User: The target is polyphosphate kinase from Roseovarius, possibly one domain of it.

Target sequence: MWRCLTFLCGLIVAPAAQAHPHVFVDVTLTLETDAEGRVDGVEVTWVYDPLFTMLVLSDRGLDSDADLSLTDDEKAALLGFDLQDWPEGFDGALFAYDEDGAVTLGPAEALSVGMRDGALVTRHRRPVAALEIGAGEVLRLEPYDPYYYAALSLVQMDGLPEGCAARIVPPDKEAADARVAEMGNSDDEMFFEEAKVGVHYAFSAEVTCVGS

Starting nanobody, numbered sequentially: DVQLVESGGGLVQAGGSLRVSCAASGRTDGIEVMGWFRQAPGKEREFVAAIIVSSDTTYYADSVKGRFTISRDSAKNTVYLQMNSLKPEDTAVYYCAALRNLDPDTVDFASYKEYWGQGTQVTVSS

Co-folded model of the target and the binder:
Amino acid sequence: MWRCLTFLCGLIVAPAAQAHPHVFVDVTLTLETDAEGRVDGVEVTWVYDPLFTMLVLSDRGLDSDADLSLTDDEKAALLGFDLQDWPEGFDGALFAYDEDGAVTLGPAEALSVGMRDGALVTRHRRPVAALEIGAGEVLRLEPYDPYYYAALSLVQMDGLPEGCAARIVPPDKEAADARVAEMGNSDDEMFFEEAKVGVHYAFSAEVTCVGS
Amino acid sequence: DVQLVESGGGLVQAGGSLRVSCAASGRTDGIEVMGWFRQAPGKEREFVAAIIVSSDTTYYADSVKGRFTISRDSAKNTVYLQMNSLKPEDTAVYYCAALRNLDPDTVDFASYKEYWGQGTQVTVSS
């Protein structure tokens, strides 16, 4: 009998089809453009929840005076820690699409690590082959963890090319929960991994540009 | 497999004190962080205080520093939040939380599990 029972006090559980993330991450995406105004990269900012932040600091022997700040040496030691050993299909928890289908994001390049209001904040860059967003076209960016161990929330879009706008579309969490429940209950965490339910909880950014 | 039970909430006058507690039971091996969050009506849940199990290192949100103290009884897997100089804006449901690391040799989101209690109401009257 699987762990979804831990959300319900002392009972035969309701179907364990409701996903429960392990970690919470706020995301900002910042578009980068070349001299011709084409998108050639995405900077990704991850802001980790307080429990995960404190665990990372503790596990690595950082912030020994417990003031939720990092020295320059501690930042250097931590740079890129969240960009290693990604599980298959995680792909940096960022998926991009244009009119032709999936847009390939290049390897992550670590930019910075820091703290903001007690939260661990990391930034990295994903290169993109230079991409022009034509009139009537949409570039779609979806930050999510396919396995839904991390619940990613897109809170801001920055760096839009001139003449472009972004619309952030939050998931309908109630509809997502209902859909997962309809997939058949499992008492096994391996079922949730196989079902790849995270897409149902994804935020989506729709980037459009006026006539070019 | 981990159960968190809060107790000690109630009604208190502004400027008063209250102590809440959280007992962890079940499969408590691998719990590395325990802490308190709170949620006022119509607001997002916010961090209050946390303690690292291995070192007893404590962390506090700025809004409660100097007024609240978190502590732990390691023999009972219990954490306490002593709340002094209470203000009406401290009124909220207080949730206990724990982070368990199932595989300490990795930084893999599947290796961590957050557990939450059902909450205890704290009401501070003016």
């Amino acid at each position: 009998m699987w762990r979804c029972l831990t959300f319900l006090c002392g009972l035969i559980v309701a179907p364990a089809a409701q996903a429960h993330p392990h970690v919470f991450v706020d995301v900002t995406l910042t578009l980068e453009t070349d001299a011709e105004g084409r998108v050639d990269g995405v900077e990704v900012t991850w802001v980790y929840d307080p429990l995960f932040t404190m665990l990372v600091l503790s596990d690595r022997g950082l912030d020994s005076d417990a003031d939720l700040s990092l020295t320059d040496d501690e930042k250097a030691a931590l740079l890129g820690f969240d960009l290693q050993d990604w599980p298959e299909g995680f792909d940096g928890a960022l998926f991009a699409y244009d009119e032709d289908g999936a847009v390939t994001l290049g390897p992550a390049e670590a930019l910075s690590v820091g703290m903001r209001d007690g939260a661990l904040v990391t930034r990295h860059r994903r290169p993109v082959a230079a991409l022009e967003i034509g009139a009537g076209e949409v570039l779609r960016l979806e930050p999510y963890d396919p396995y839904y161990y991390a619940a990613l929330s897109l809170v801001q879009m920055d760096g839009l090319p001139e003449g472009c706008a972004a619309r952030i579309v939050p998931p309908d969490k109630e509809a997502a929960d209902a859909r997962v429940a309809e997939m058949g209950n499992s008492d096994d965490e391996m079922f949730f991994e196989e079902a790849k339910v995270g897409v149902h909880y994804a935020f989506s950014a729709e980037v459009t540009c006026v006539g070019s | 497999d981990v159960q968190l039970v809060e107790s000690g909430g109630g009604l208190v006058q502004a400027g008063g004190s209250l102590r809440v507690s959280c007992a962890a039971s079940g499969r408590t091996d691998g719990i590395e962080v325990m802490g308190w969050f709170r949620q006022a009506p119509g607001k997002e849940r916010e961090f209050v205080a946390a303690i690292i199990v291995s070192s007893d290192t404590t962390y506090y949100a700025d809004s409660v520093k100097g007024r609240f103290t978190i502590s732990r009884d390691s023999a009972k897997n219990t954490v306490y939040l002593q709340m002094n100089s209470l203000k009406p804006e401290d009124t909220a449901v207080y949730y206990c939380a724990a982070l368990r690391n199932l595989d300490p040799d990795t930084v893999d989101f599947a290796s961590y599990k957050e557990y939450w209690g059902q909450g205890t109401q704290v009401t501070v009257s003016s």

All structures and binding effects here are model predictions, so experiments might show otherwise.

Is changing the binder's alanine 110 to proline and glutamate 114 to asparagine likely to hurt the interaction?

Model: Yes, it likely does. In CDR3, Pro110 loosens alanine's hold on target Tyr149. Asn114 hydrogen-bonds to the target's His22 backbone but gives up Leu51. The binder also moves, costing its Phe109 a backbone hydrogen bond to His22.

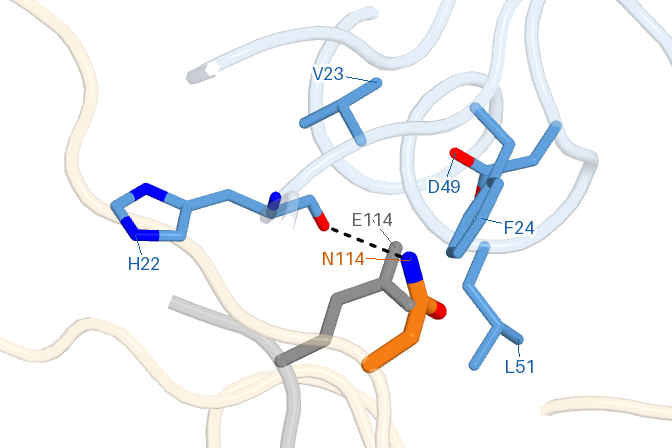
Glutamate 114 to asparagine near target His22, Phe24 and Leu51, with old side chains gray, new ones orange and target residues blue. Throughout, dashed lines are the polar contacts of just the one model drawn; the text counts only contacts that most of the models share.

User: Do lysine 113 to tyrosine and tyrosine 115 to tryptophan give the target a stronger partner?

Model: No, a far weaker one is predicted. In the incumbent, still the starting design, Lys113 rests against target His22 and Tyr115 makes no lasting contact. The variant cannot be placed reliably, so contacts offer no explanation.

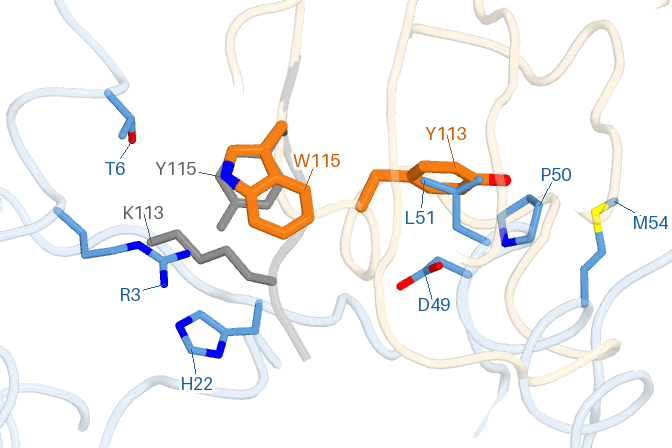
Lysine 113 to tyrosine and tyrosine 115 to tryptophan, overlaid on the earlier pose near target His22 and Asp49.

User: Indicate whether threonine 58 to tyrosine, alanine 97 to asparagine and leucine 99 to tyrosine raise, lower or preserve binding.

Model: They roughly preserve predicted binding. Tyr99 keeps leucine's contacts with target Leu51 and Leu55, adds Val23 and Phe52, and hydrogen-bonds to Asp49. Asn97 presses against target Leu51, while position 58 still only grazes Ala66. The added contacts bring no net benefit, and the incumbent stays.

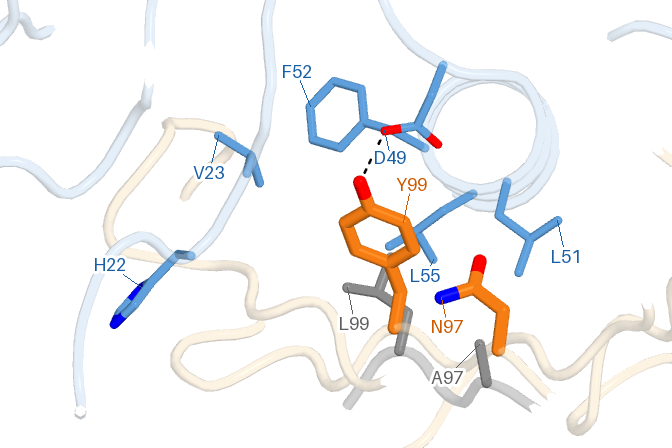
Leucine 99 to tyrosine and alanine 97 to asparagine beside target Asp49, Leu51 and Phe52.

User: If we change phenylalanine 109 to lysine and glutamate 114 to histidine, do we lose affinity?

Model: Yes, predicted affinity falls. Phe109 fills a largely hydrophobic target pocket including Val23, Tyr48, Phe52, Phe90 and Tyr149. Lys109 holds none of it, plausibly because burying a charge is costly. His114 hydrogen-bonds to target Asp49, but the binder shifts overall.

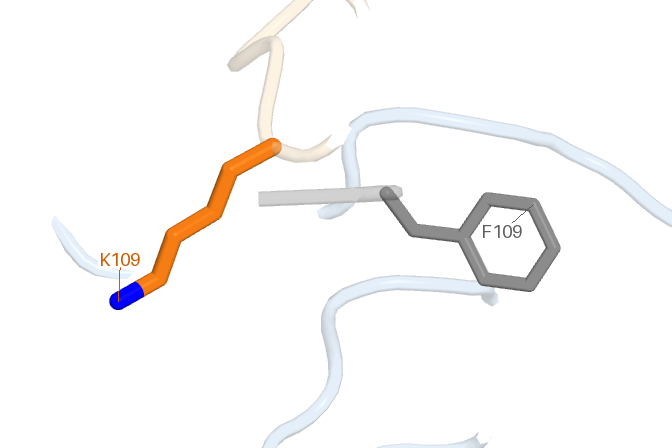
Phenylalanine 109 to lysine, with the old binder overlaid on the new pose and no target residue close enough to draw.

User: Would serine 54 to glycine and tyrosine 112 to glycine be a gain or a loss?

Model: Neither, by prediction. Ser54 in CDR2 only brushes target Ser58. Gly112 loses the ring's contacts with target Phe52 and Leu55 but keeps the backbone hydrogen bond to His22. As the binder resettles, its Leu99 reaches Phe52, perhaps compensating.

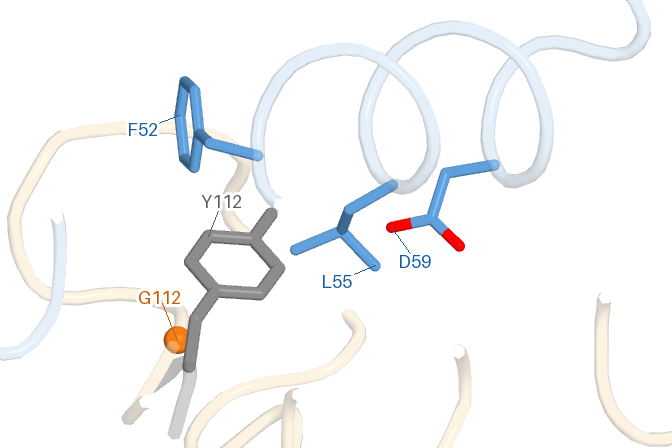
Tyrosine 112 to glycine beside target Phe52, Leu55 and Asp59.

User: Are serine 54 to lysine, phenylalanine 109 to leucine and tyrosine 115 to serine likely to hurt?

Model: No, the interaction probably stays about the same. Leu109 fills less of the target pocket but retains Val23, Phe52 and Ala150, suggesting that a smaller hydrophobic group can serve there. Neither Lys54 nor Ser115 engages the target.

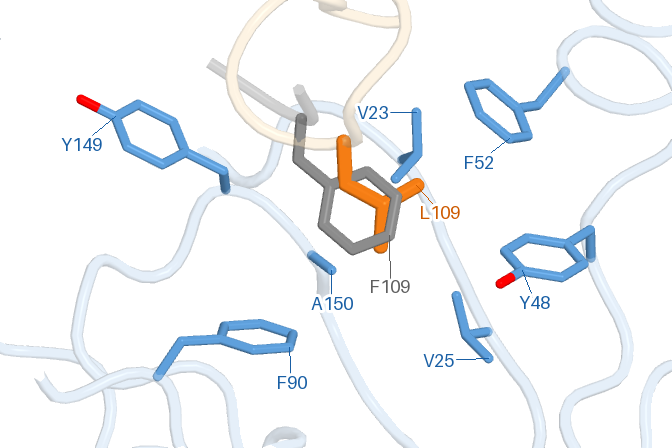
Phenylalanine 109 to leucine among target Val23, Phe52 and Ala150.

User: Do glutamate 32 to isoleucine and serine 54 to threonine make a stronger partner?

Model: No, an equivalent one is predicted. Ile32 in CDR1 keeps the contact with target Leu55 and removes a negative charge near Asp59, to no evident benefit. Thr54 stays clear of the target.

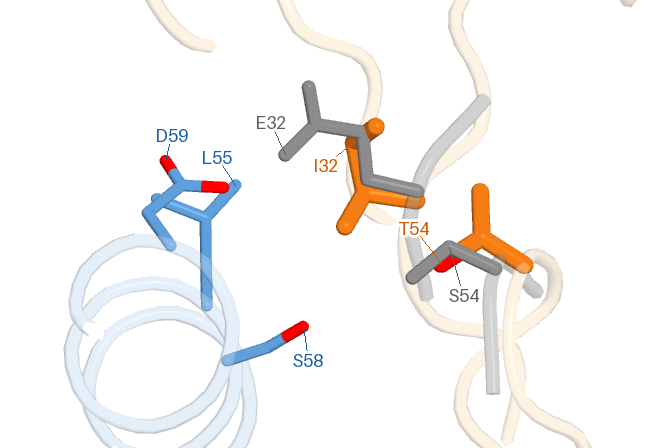
Glutamate 32 to isoleucine and serine 54 to threonine near target Leu55, Ser58 and Asp59.

User: What do leucine 99 to tyrosine and aspartate 108 to serine do to binding?

Model: They raise predicted binding, and both enter the incumbent. Tyr99 again spreads across target Val23, Leu51, Phe52 and Leu55, its hydroxyl suiting Asp49. Position 108 has no stable contact before or after, though shedding a charge near an acidic surface may help. Since Tyr99 was also in a neutral step, its companions seem to matter.

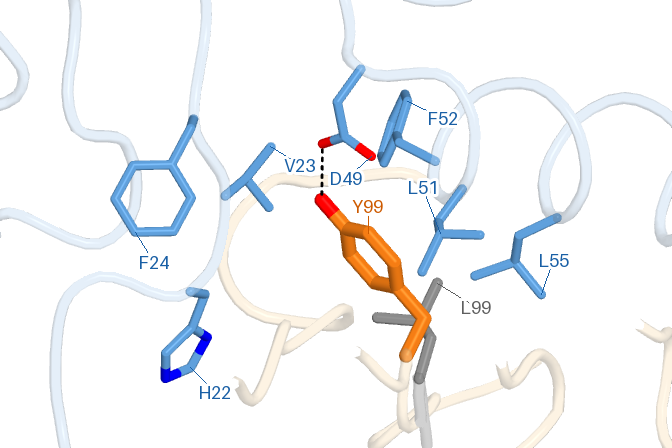
Leucine 99 to tyrosine among target Val23, Asp49, Leu51, Phe52 and Leu55.

User: If we change tyrosine 59 to lysine and tyrosine 112 to histidine, do we lose affinity?

Model: Yes, predicted affinity falls sharply. Tyr59 in CDR2 covers target Met54, Ala66 and Leu68, a nonpolar patch suited to a broad ring, whereas lysine keeps only Met54. His112 retains target His22 and Leu55 but loses Phe52 and a hydrogen bond to Asp59. Either replacement could contribute.

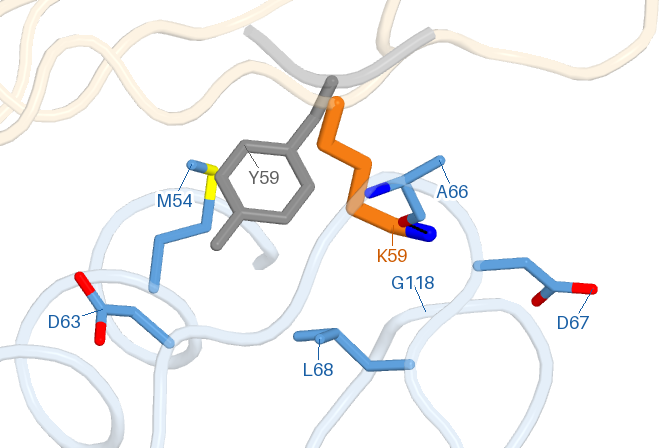
Tyrosine 59 to lysine near target Met54, Ala66 and Leu68.

User: Would valine 33 to leucine and tyrosine 59 to arginine be a gain or a loss?

Model: A large predicted loss. Leu33 adds target Met54 to its contacts, but Arg59 abandons Ala66 and Leu68 and bonds to the Gly118 backbone. The binder is displaced, and its framework residues Phe37 and Phe47 lose target Pro50 and Met54, respectively. Tyr59 may help seat this whole face.

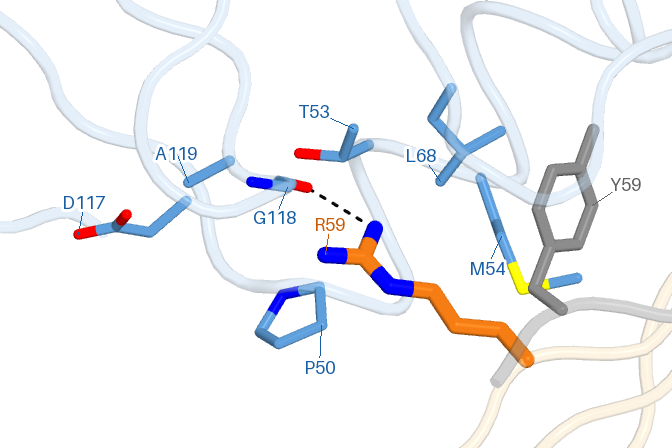
Tyrosine 59 to arginine near target Pro50, Met54 and Gly118.

User: Are asparagine 101 to phenylalanine, alanine 110 to arginine and tyrosine 112 to histidine likely to hurt?

Model: No, they should actually help, and all join the incumbent. Arg110 keeps target Tyr149, adds a backbone hydrogen bond to His22 and forms a salt bridge with Glu193. Phe101 finds no firm contact, and His112 touches the target more lightly than tyrosine. The salt bridge is a plausible cause, though not isolated. Histidine's presence here also points to Lys59 in the earlier loss.

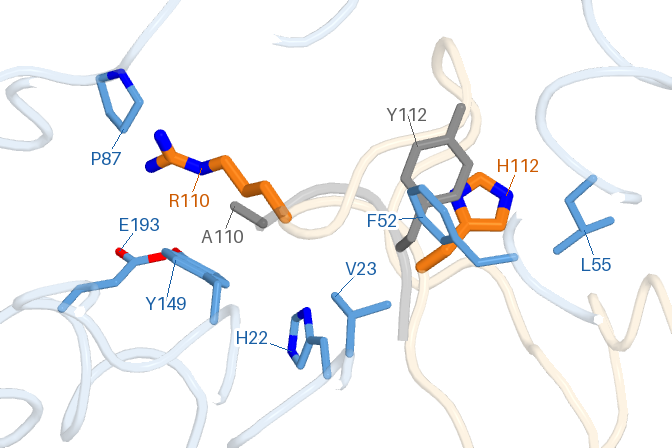
Tyrosine 112 to histidine and alanine 110 to arginine near target His22, Tyr149 and Glu193.

User: Do tyrosine 99 to leucine, leucine 102 to isoleucine and phenylalanine 109 to tyrosine make a stronger partner?

Model: No, a weaker one is predicted. Leu99 surrenders target Val23, Phe52 and the Asp49 hydrogen bond, and Ile102 slips back from His22. Tyr109 stays in the pocket and adds target Phe52 and Tyr149, yet its hydroxyl finds no partner.

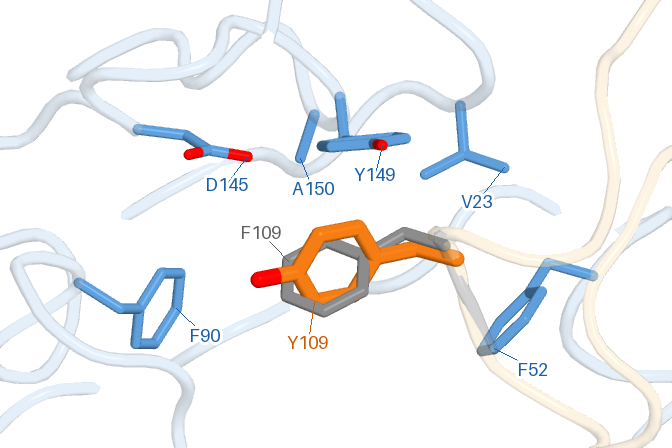
Phenylalanine 109 to tyrosine among target Val23, Phe52, Phe90 and Tyr149.

User: Indicate how tyrosine 59 to lysine, tyrosine 99 to leucine and phenylalanine 109 to tyrosine affect binding.

Model: They lower predicted binding greatly. Leu99 again loses target Asp49, while Tyr109 remains in the pocket. Lys59 trades target Ala66 and Leu68 for Gly118, and the binder's framework slides off Pro50 and Met54. This resembles the arginine variant, strengthening the case for Tyr59.

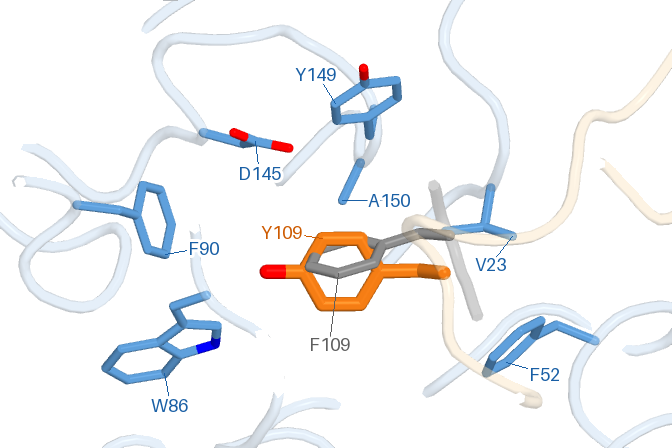
Phenylalanine 109 to tyrosine near target Val23, Trp86 and Tyr149.

User: If we change tyrosine 99 to leucine, valine 107 to glycine and phenylalanine 109 to tyrosine, do we lose affinity?

Model: Yes, predicted affinity drops steeply. Val107 lies against the target helix at Phe52, Leu55, Val56 and Asp59, and glycine loses all of that. Leu99 again covers less, and Tyr109 lacks the backbone hydrogen bond to target His22. Glycine's flexibility may also loosen the loop.

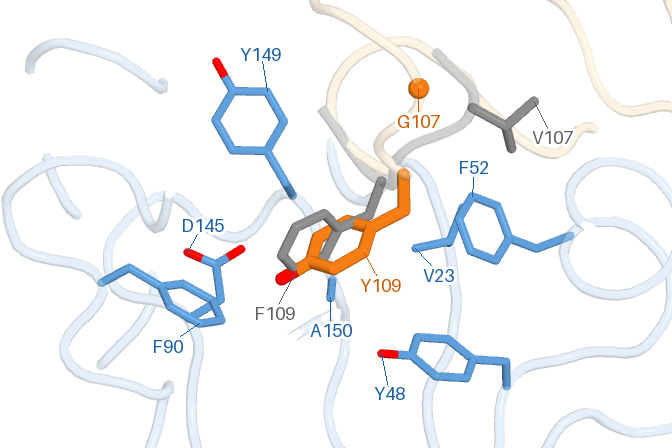
Phenylalanine 109 to tyrosine and valine 107 to glycine near target Val23, Phe52 and Tyr149.

User: Would threonine 57 to lysine and glutamate 114 to isoleucine be a gain or a loss?

Model: A large predicted loss. Lys57 swaps a faint contact with target Ala66 for a hydrogen bond to the Ser64 backbone. Ile114 still bonds to target His22 but leaves Phe24, and the binder repositions. Removing the like charge near target Asp49 does not rescue the pair.

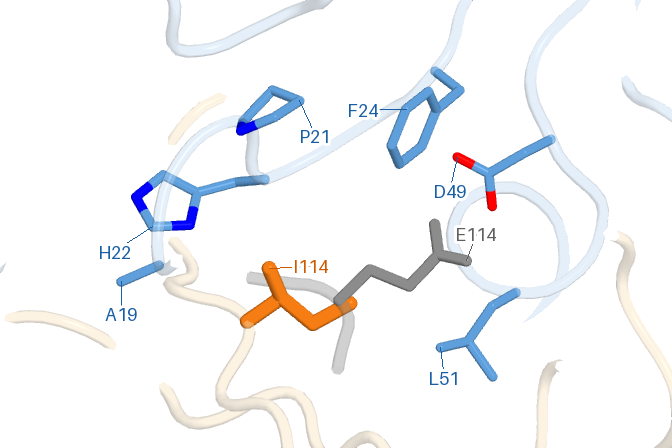
Glutamate 114 to isoleucine beside target His22, Phe24 and Asp49.

User: Are serine 108 to tyrosine and phenylalanine 109 to tryptophan likely to hurt?

Model: No, they should help, and the incumbent takes both. Where serine only skims target Phe52, Tyr108 lies against Phe52, Val56 and Phe81 and hydrogen-bonds to Asp59 and Arg60. Trp109 extends to target Val25, Trp46, Trp86, Ala93 and Leu152 and hydrogen-bonds to Tyr48. Both rings seem to fill available space while satisfying a polar group, although binder Tyr99 loses target Asp49.

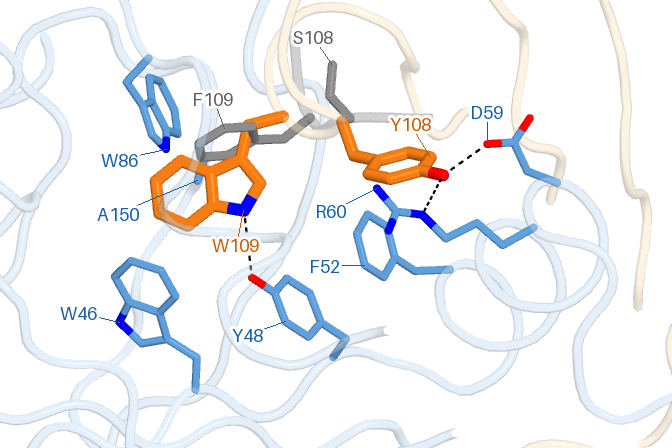
Phenylalanine 109 to tryptophan and serine 108 to tyrosine among target Trp46, Tyr48, Asp59, Arg60 and Trp86.

User: Do alanine 97 to isoleucine and tyrosine 99 to leucine make a stronger partner?

Model: No, a much weaker one is predicted. Ile97 gains a closer contact with target Leu51, but Leu99 keeps only Leu55, losing Val23, Leu51 and Phe52. The binder shifts, and its Trp109 loses the backbone hydrogen bond to target His22. Tyrosine's breadth may matter even without the Asp49 bond.

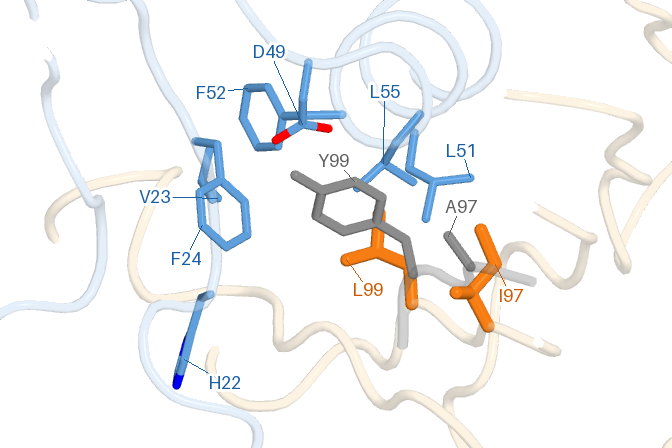
Tyrosine 99 to leucine and alanine 97 to isoleucine near target Val23, Leu51 and Leu55.

User: Indicate how glutamate 32 to leucine and lysine 113 to isoleucine affect binding.

Model: They lower predicted binding substantially. Leu32 keeps the contact with target Leu55. Lys113 hydrogen-bonds to the target backbone at Gln18, Ala19 and Pro21, which isoleucine's side chain cannot do, and only the His22 contact remains. Since position 32 tolerated isoleucine earlier, losing the lysine is the likelier cause.

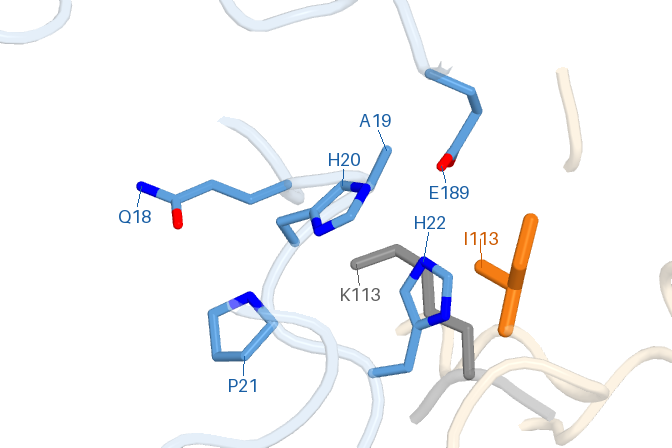
Lysine 113 to isoleucine beside target Gln18, Ala19, Pro21 and His22.

User: Which design is best overall, and what does this target want?

Model: The last incumbent, carrying Tyr99, Phe101, Tyr108, Trp109, Arg110 and His112, is predicted to bind far better than the start, with a confidently modelled interface.

Its sequence: DVQLVESGGGLVQAGGSLRVSCAASGRTDGIEVMGWFRQAPGKEREFVAAIIVSSDTTYYADSVKGRFTISRDSAKNTVYLQMNSLKPEDTAVYYCAAYRFLDPDTVYWRSHKEYWGQGTQVTVSS

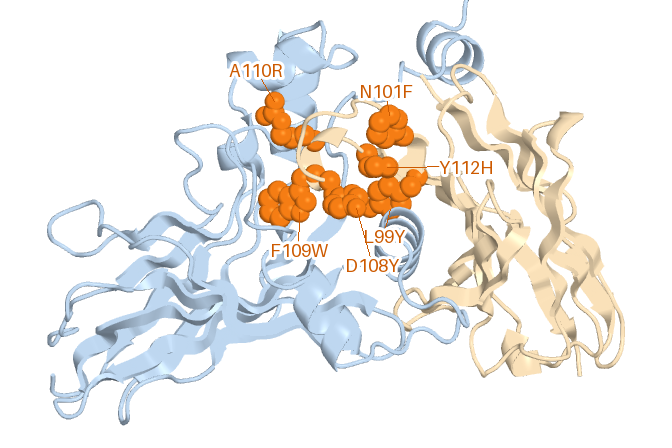
The final complex, with the target pale blue, the binder pale orange and side chains that differ from the start as orange spheres.

The predictions favor aromatic side chains on the target's hydrophobic surfaces: binder Trp109 in the pocket around Tyr48 and Trp86, Tyr108 beside Phe52 and Asp59, Tyr99 over Leu51 and Leu55, and Tyr59 across Met54, Ala66 and Leu68. They also favor keeping binder Val107 and the framework's Phe37 and Phe47 against the target.

Polar support comes from CDR3 backbone bonds to target His22, binder Arg110 paired with target Glu193, and binder Lys113 bonding to the target's backbone. Binder positions 32, 54 and 112 appear tolerant.

Most replacements are seen only in combination, but the predictions argue against positive charges at binder positions 59 and 109, glycine at 107, returning to leucine at 99, and replacing Lys113 or Glu114.